The target was protein YffB from Pseudomonadota.

Target sequence (residues cited without a prefix): MSVTLYGIKNCSTMKKAFDWCEERGIEYAFHDYQKLGVPRERLVLWCQAVGWKTLVNTKGTTYRKLSPEQQEITTQSKAVALMLEYPSLIKRPVVEAEGQLLVGFDPALFASFVK

Starting antibody Fv (heavy chain H:, light chain L:, each numbered sequentially): VH: EVQLVESGGGLIQPGGSLRLSCVVSGFTSDLYVESWIRQAPGKGLEWVSVILTIRNINYADSVKGRFTISRDSSQNTLYLQMNSLRAEDTAVYYCARLTAGNIAWGQGTLVTVSS VL: DIQMTQSPSPLSASVGDRVTITCQASQDIYITLNWYQQKPGKAPKLLIHDATSLQAGVPSRFSGSGSGTDFTFTISSLQPEDIATYYCQQGDSNPWTFGGGTKVEIK

Co-folded model of the target and the binder:
């Protein structure tokens, strides 16, 4: 009802999050970056809340394909620009529930947010 | 719309303590960040502290170890516990709520630290 | 910390004048810059967010421009009710930092 999952639909971590909610009868909205875009103003708010290093996925193939100059991320403005251009750089899911923010899927922590 | 009302200011001697409160009404959405910002008489604005509902809290260096920001979400109230007050803490203290694309301010409460 | 340098301060102008205030950030903040109006004894009022986006209910004579490190705030035709101090503020990185302010007066 007040749970929103942000991410890219075809992702195993996203499927785990969807299944977890559905198994427990938790209503959620899904913001698909590929259909709706990355919400820039919200992304900035996320970075202010948890830090851009928490949001940027540096372990995936998208990051590894970036040029050396792109890979050197030292400011929030650069991180935001890259995540807007390459949404798969945003760690998945980003979860908003009850005015709280969680980055990534951790079932134990997620249960404390949605209850 | 969103209204924020600060209270708890007053006159206090150096070394004393005060607790400021900020009651928020008229807005119940969505992810937000809450902050305290102060303005010394005749001076500009200075950020003091910020909180998200997760344990993500930051302080200006000038107040670290002396000030504690906290939130009671059940009463829509933000707090600032100010200990070991100094003359340079004299200011109008504003609370603010930041959402995507907006920031709402309270009217402020005056704290005067004087012998 | 990102330092915000604001100029001029103070500023005197006549009713009807075009007023321009500039703000420079010590590092690239893209467009994550807000402009506020503060009247004596009042809280700051957000006029413009993200460098150019005018808040609802704010008169169209107010505008902002810029990106990166250099930003401009403009009042196209100064009105008596625009007497206030104007601040820029970066929201790109903690701690949020403000310009020193520009007090606008009618001469």
């Amino acid at each position: 009802m007040s749970v929103t999952l942000y991410g890219i639909k075809n992702c195993s971590t996203m499927k785990k999050a969807f299944d977890w909610c559905e198994e427990r009868g938790i209503e959620y909205a899904f913001h698909d970056y590929q259909k709706l875009g990355v919400p820039r103003e919200r992304l900035v708010l996320w970075c202010q809340a948890v830090g851009w290093k928490t949001l940027v996925n540096t372990k995936g193939t998208t990051y590894r394909k970036l040029s050396p100059e792109q890979q050197e991320i030292t400011t929030q403005s650069k991180a935001v620009a890259l995540m807007l251009e390459y949404p798969s750089l945003i760690k998945r899911p980003v979860v908003e529930a009850e005015g709280q923010l969680l980055v990534g899927f951790d079932p134990a922590l997620f249960a404390s947010f949605v209850k | 719309e969103v209204q924020l009302v600060e209270s708890g200011g007053g006159l206090i001697q150096p070394g004393g303590s005060l607790r400021l409160s900020c009651v928020v009404s008229g807005f119940t959405s969505d992810l937000y960040v809450e902050s305290w910002i102060r303005q010394a008489p005749g001076k500009g604005l200075e950020w003091v502290s910020v909180i998200l509902t997760i344990r993500n809290i930051n302080y200006a260096d000038s107040v670290k170890g002396r000030f504690t920001i906290s939130r009671d979400s059940s009463q829509n109230t933000l707090y600032l516990q100010m200990n070991s007050l100094r003359a340079e803490d004299t200011a109008v203290y504003y609370c603010a709520r930041l959402t995507a694309g907006n920031i709402a301010w309270g009217q402020g409460t005056l704290v005067t630290v004087s012998s | 910390d990102i330092q915000m340098t604001q100029s001029p301060s103070p500023l005197s102008a006549s009713v009807g004048d075009r007023v321009t205030i500039t703000c420079q950030a010590s590092q690239d903040i893209y467009i994550t810059l807000n402009w506020y109006q503060q009247k004596p004894g009042k809280a700051p009022k957000l006029l413009i967010h993200d460098a150019t986006s005018l808040q609802a209910g704010v008169p169209s004579r107010f505008s902002g421009s810029g990106s990166g490190t250099d930003f401009t705030f403009t009042i196209s035709s100064l009105q008596p009710e625009d007497i206030a101090t104007y601040y820029c503020q970066q929201g790109d990185s903690n701690p949020w930092t403000f310009g020193g302010g520009t007090k606008v007066e009618i001469k």

All structures and binding effects described here were predicted by computation, not measured in a laboratory.

The first design was H:L52V + L:Y30E. H:L52 in CDR-H2 rested on A49, and L:Y30 in CDR-L1 lay against R40. Predicted affinity was essentially unchanged, and the starting sequence remained the working design. The valine still reached A49, suggesting that a shorter hydrophobic side chain sufficed. The glutamate settled against S77 without pairing with R40.

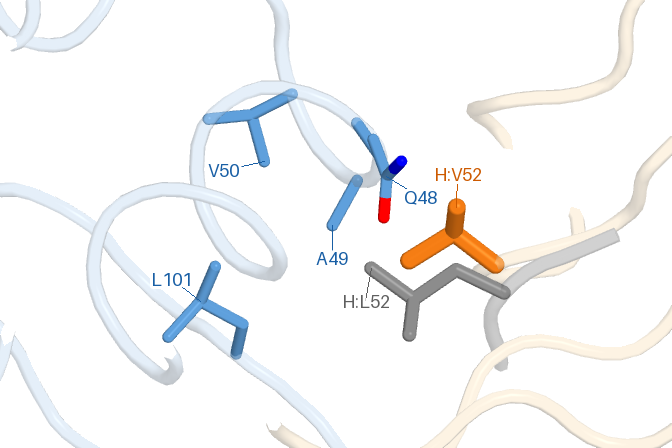
H:L52V near Q48, A49, V50 and L101, with the old side chain gray, the new one orange and target residues blue. Each close-up shows one of several predicted models, with close polar atoms joined by dashes; a bond that most other predictions lack is treated as absent in the text.

H:D30T + L:D92Q removed two acids. H:D30 formed a salt bridge with R42 but sat near the like-charged E96, while L:D92 in CDR-L3 contacted and hydrogen-bonded to Q76 and S77. Predicted affinity fell, and the pair was dropped. The complex could not be modelled reliably, leaving the new contacts unknown. Losing either carboxylate could have contributed.

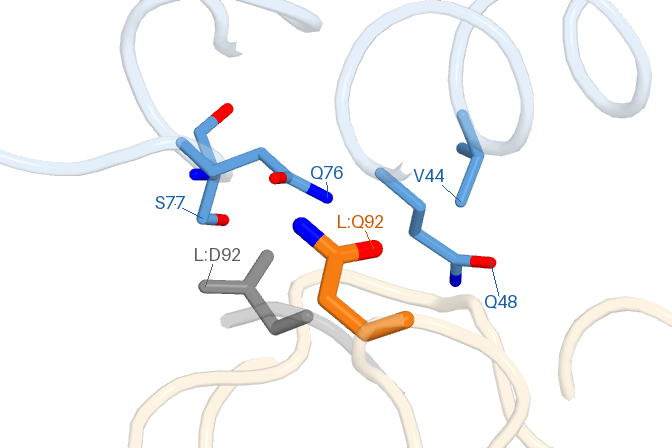
L:D92Q with target residues V44, Q48, Q76 and S77.

H:N56I + L:D92H replaced the same light-chain aspartate along with a CDR-H2 asparagine that hydrogen-bonded to the A49 backbone. The design was expected to be a much weaker binder and was discarded. Its placement was uncertain, but isoleucine cannot make a side-chain hydrogen bond, and histidine may have been a poor substitute for the acid beside S77.

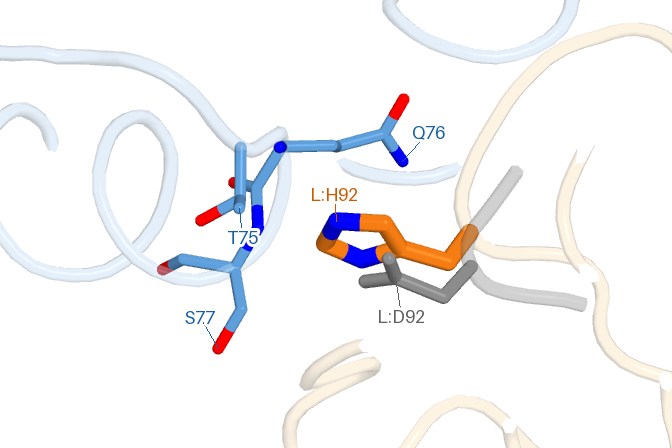
L:D92H with target residues T75, Q76 and S77.

In L:D28F + L:N94H, the original aspartate bonded to S77 through its backbone, and the asparagine only grazed Q48. Predicted affinity stayed about level, and neither mutation was kept. L:F28 retained the backbone bond and leaned on S77, while L:H94 remained peripheral. L:G91 and L:D92 gained hydrogen bonds to Q76 and S77, respectively, without evident benefit.

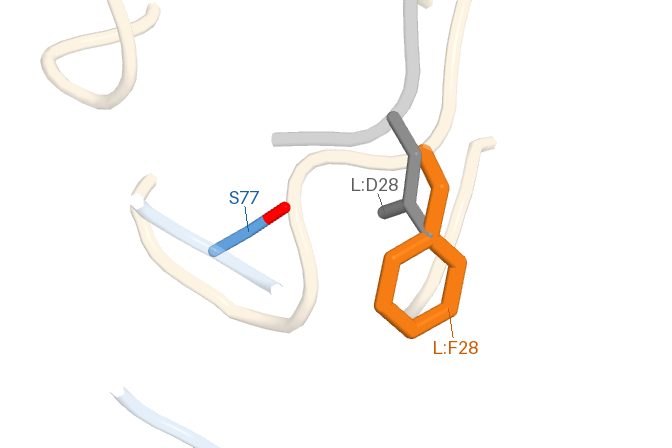
L:D28F beside target residue S77.

H:L31F + L:T32Q changed a CDR-H1 leucine nestled among L45, E96, Q100 and L101, and a CDR-L1 threonine hydrogen-bonded to R40. Predicted affinity rose, and this became the working design. H:F31 kept the leucine's partners and also reached W46, A49 and G99. L:Q32 traded R40 for contact with V44 and a hydrogen bond to Q76. The ring probably filled a largely hydrophobic pocket more completely, although the two mutations' contributions could not be separated.

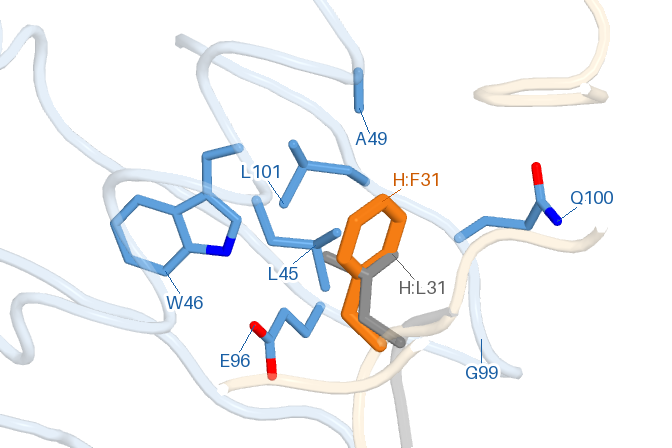
H:L31F among target residues L45, W46, A49, E96, G99, Q100 and L101.

H:F31G + L:Y30F removed that ring and stripped the hydroxyl from L:Y30, which now lay against S77. The pair was predicted to destabilize the complex severely and was rejected. No dependable binding geometry emerged. Glycine would have left the pocket by L45 and W46 empty, plausibly the larger disturbance.

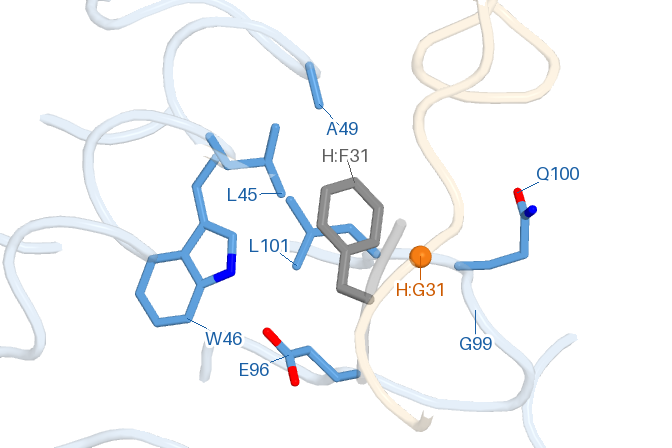
H:F31G overlaid on the working design's pose, with L45, W46, A49, E96, G99, Q100 and L101.

H:F31R + L:G91L altered the same pocket residue and a CDR-L3 glycine whose backbone bonded to Q48. Predicted affinity was far lower, so the working design stood. The model could not place the antibody with confidence. Burying a charge among hydrophobic residues may have been costly despite the nearby E96, and leucine may have crowded the light-chain loop.

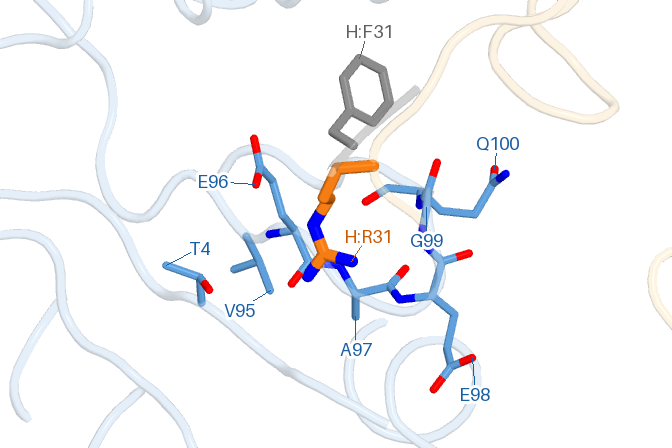
H:F31R overlaid on the working design's pose, with T4, V95, E96, A97, E98, G99 and Q100.

H:G101S + L:S93N involved a CDR-H3 glycine that brushed E41 and a CDR-L3 serine with no persistent target contact. Predicted affinity declined, and both were set aside. H:S101 made no lasting contact, L:N93 only skimmed Q48 and Q76, and the bond from L:Q32 to Q76 disappeared. A shift in loop shape was possible, but the contacts gave no clear explanation.

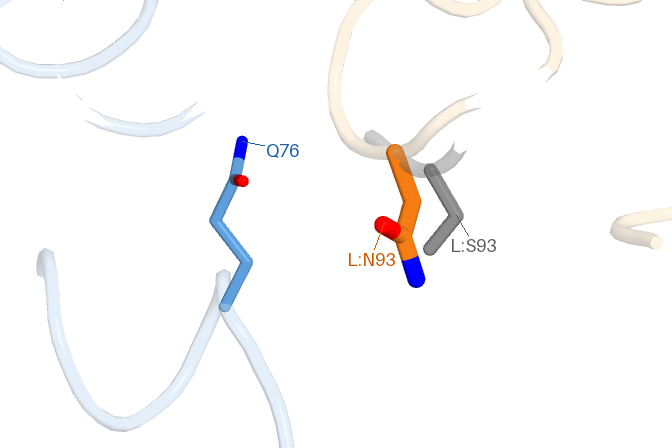
L:S93N beside target residue Q76.

H:I54T + H:T99I exchanged residues in marginal contact with Q100 and L45, respectively. This design was expected to bind much more weakly and was not retained. Its pose was unresolved, and the sparse original contacts did not account for so large an effect. Either residue may have helped shape its loop.

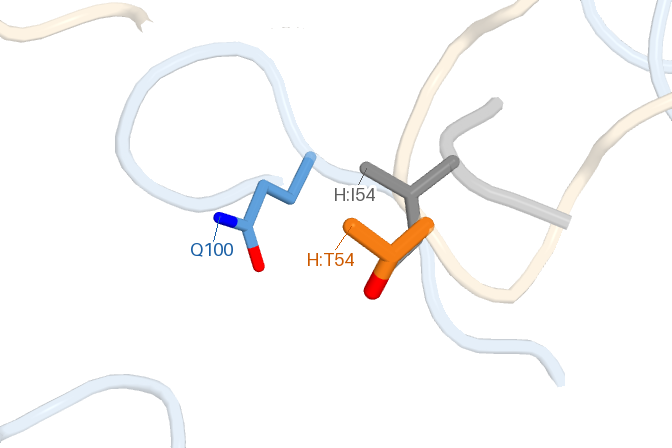
H:I54T beside target residue Q100.

H:F31R + H:L52I paired arginine at the pocket position with an isomer of the leucine lying against Q48 and A49. Predicted affinity dropped steeply, and the mutations were discarded. Again no reliable complex was obtained. Because position H:52 had tolerated valine and both arginine designs fared badly, H:F31R was the likelier cause.

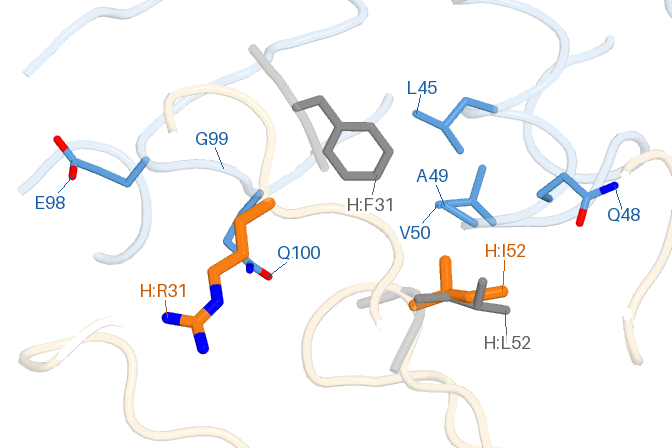
H:F31R + H:L52I overlaid on the working design's pose, with L45, Q48, A49, V50, E98, G99 and Q100.

H:S29F + H:G101A enlarged two residues that had only fleeting contact with S2 and E41, respectively. Predicted affinity was lower, and the working design was kept. H:F29 rested on S2 and H:L98 met L45, but H:A101 had no stable partner, and L:Q32 lost its bond to Q76. Both replacements of H:G101 had accompanied a decline, hinting that CDR-H3 benefited from glycine's backbone freedom.

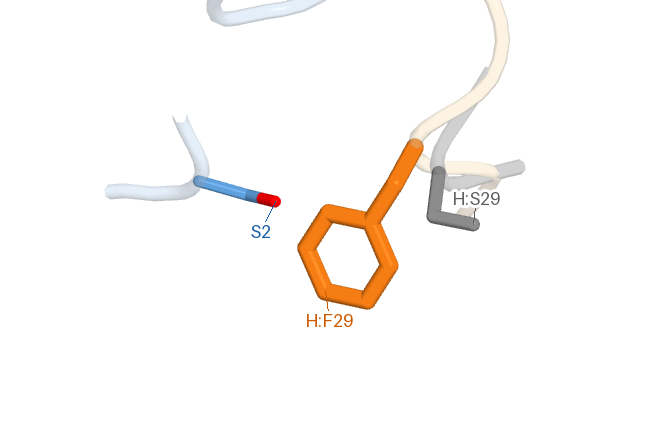
H:S29F beside target residue S2.

L:Y30D + L:D92E changed the tyrosine against S77 and the aspartate hydrogen-bonded to Q76 and S77. The pair was predicted to stabilize the complex greatly and was carried forward. L:D30 stayed against S77, while L:E92 gave up Q76 but lay against S77 and bonded to its backbone and side chain. H:Y32 gained a backbone bond with G99. L:Q32 lost its Q76 bond here too, so that loss alone was unlikely to explain the earlier declines. Carboxylates may have suited the hydrogen-bond donors at the start of the S77 helix, but L:Y30E had brought no gain in its pairing, and the contacts only partly explained the effect.

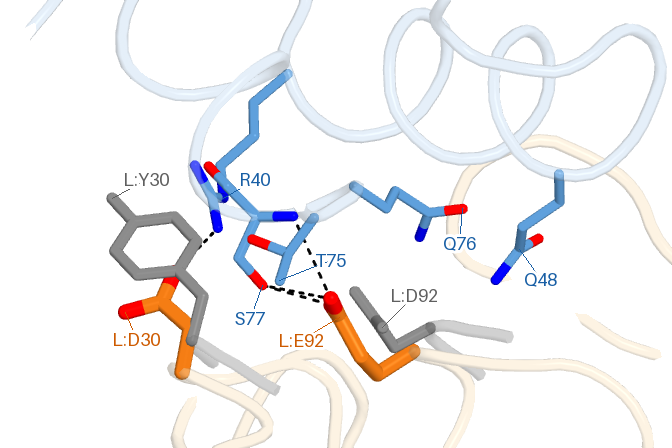
L:Y30D + L:D92E with target residues R40, Q48, T75, Q76 and S77.

H:Y32S + L:W96L shrank two aromatic residues: the tyrosine covering and backbone-bonded to G99, and the CDR-L3 tryptophan against Q48. A weaker binder was predicted, and neither mutation was adopted. H:S32 hardly reached G99, and L:L96 had no consistent target contact. New contacts from H:L98 to L45, L:Q32 to S77 and L:E92 to T75 apparently did not offset the lost aromatic surface.

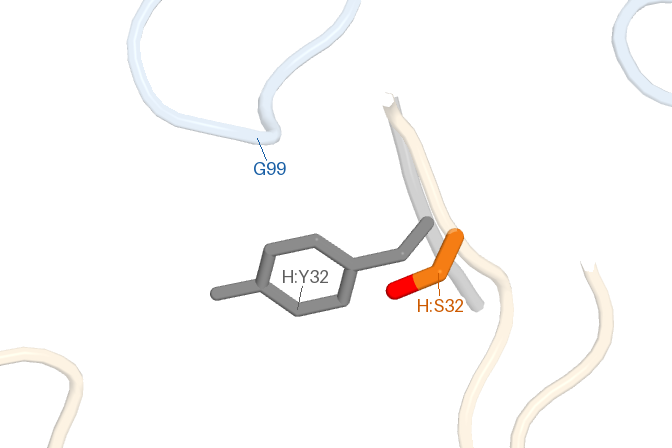
H:Y32S beside target residue G99.

H:V33A + H:A100F changed a valine resting on L45 and a CDR-H3 alanine set against E41 and R42. Predicted affinity fell sharply, and the design was rejected. Its binding mode remained uncertain. Alanine may have left a gap beside L45, while phenylalanine may have been too bulky against the target helix.

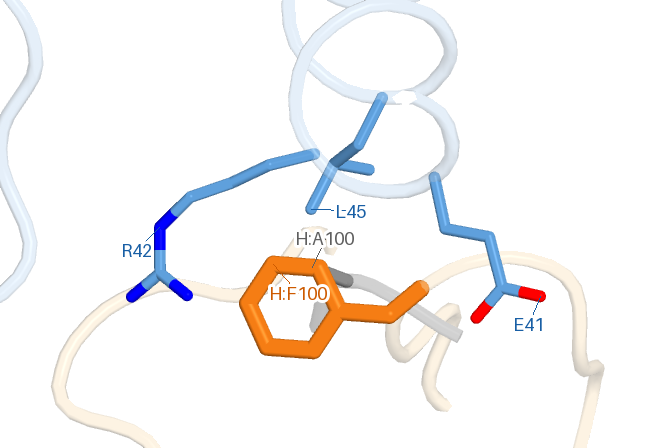
H:A100F with target residues E41, R42 and L45.

H:D30T + H:L98Q replaced the aspartate between R42 and E96 and a CDR-H3 leucine that only lightly met L45. Predicted affinity was higher, making this the working design. H:T30 gave up the salt bridge, contacted S2, and hydrogen-bonded to E96 and the G99 backbone. H:Q98 lay along L45 and bonded to Q48. Hydrogen bonds also appeared from H:I54 to Q100, framework H:R71 to G99 and L:D30 to S77, while backbone-mediated bonds between H:Y32 and G99, L:G91 and Q48, and L:E92 and S77 were lost. Relief of repulsion at E96 and the new Q48 bond probably helped. The earlier decline with H:D30T may therefore have reflected L:D92Q or the different background.

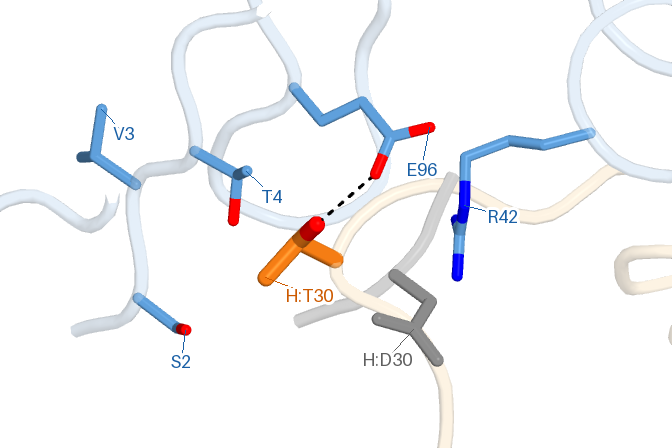
H:D30T with target residues S2, V3, T4, R42 and E96.

H:S29L + H:T99A removed two hydroxyls, from a serine now hydrogen-bonded to R42 and a threonine at the edge of L45. The pair was predicted to destabilize the complex markedly and was dropped. H:L29 had no sustained contact, and H:A99 remained marginal. L:D30 lost its bond to the S77 backbone and L:I31 left S77, although L:E92 gained a bond to Q76 and L:W96 met Q48. Losing the R42 bond may have mattered, as may a loop-shaping role for H:T99, whose two replacements both accompanied large declines.

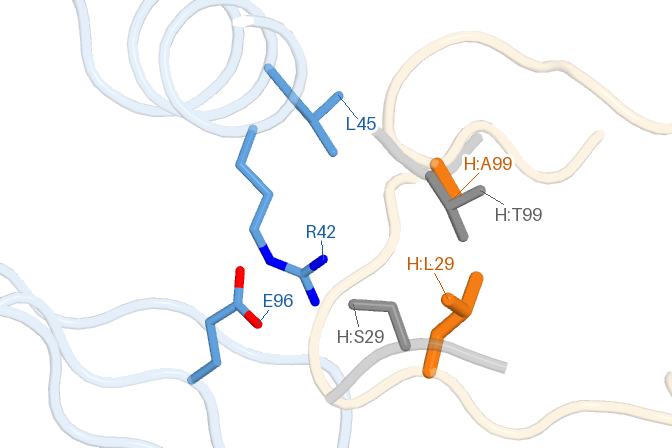
H:S29L + H:T99A with target residues R42, L45 and E96.

H:F31M + L:I31E replaced the pocket phenylalanine, in contact with L45, W46, A49, E96, Q100 and L101, and an isoleucine against S77. Predicted affinity was much lower, and the working design was retained. No trustworthy pose was found. Flexible methionine may have filled the pocket less well than a rigid ring, and the glutamate would have added charge next to L:D30.

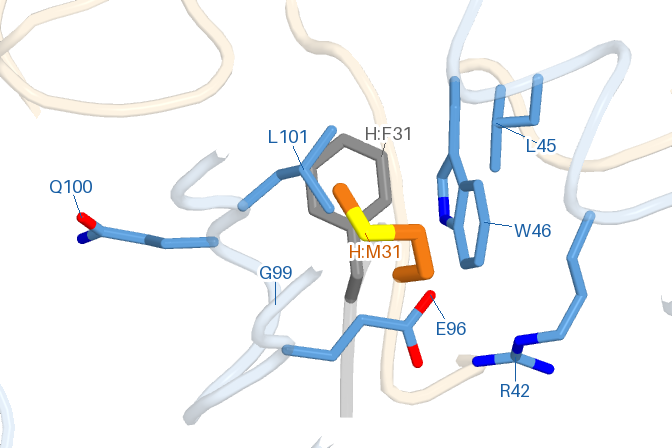
H:F31M with target residues R42, L45, W46, E96, G99, Q100 and L101.

The best design carried H:D30T + H:L31F + H:L98Q + L:Y30D + L:T32Q + L:D92E. Its interface was modelled with confidence, and its predicted affinity was far higher than that of the starting antibody.

Final sequence: VH: EVQLVESGGGLIQPGGSLRLSCVVSGFTSTFYVESWIRQAPGKGLEWVSVILTIRNINYADSVKGRFTISRDSSQNTLYLQMNSLRAEDTAVYYCARQTAGNIAWGQGTLVTVSS VL: DIQMTQSPSPLSASVGDRVTITCQASQDIDIQLNWYQQKPGKAPKLLIHDATSLQAGVPSRFSGSGSGTDFTFTISSLQPEDIATYYCQQGESNPWTFGGGTKVEIK

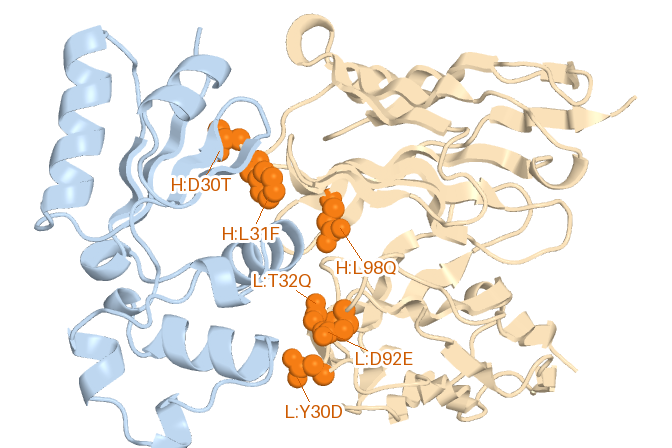
The whole final complex, with the target pale blue, the binder pale orange and side chains that differ from the start as orange spheres.

Overall, the predictions favored phenylalanine at H:31, in the pocket lined by L45, W46, A49 and L101. Around it they favored small, neutral hydrogen-bonding residues at H:29 and H:30, facing R42 and E96, with tyrosine at H:32 over G99 and glutamine at H:98 toward Q48. Leucine or valine at H:52 and asparagine at H:56 suited A49, isoleucine at H:54 covered Q100 and F113, and alanine at H:100 fitted against E41 and R42. On the light chain, aspartate at L:30 and glutamine at L:32 engaged the T75–S77 segment, while L:H49 and L:D50 paired with E41 and R40. An acid at L:92 was also favored, although it was not among the final model's steady contacts.

The predictions argued against glycine, arginine or methionine at H:31, large hydrophobic residues at H:29 or H:100, glutamine or histidine at L:92, shrinking H:Y32 and L:W96 together, and replacing H:T99 or H:G101. Because every mutation was tested in a pair, these preferences remained inferences, best supported where several designs agreed, as at H:31.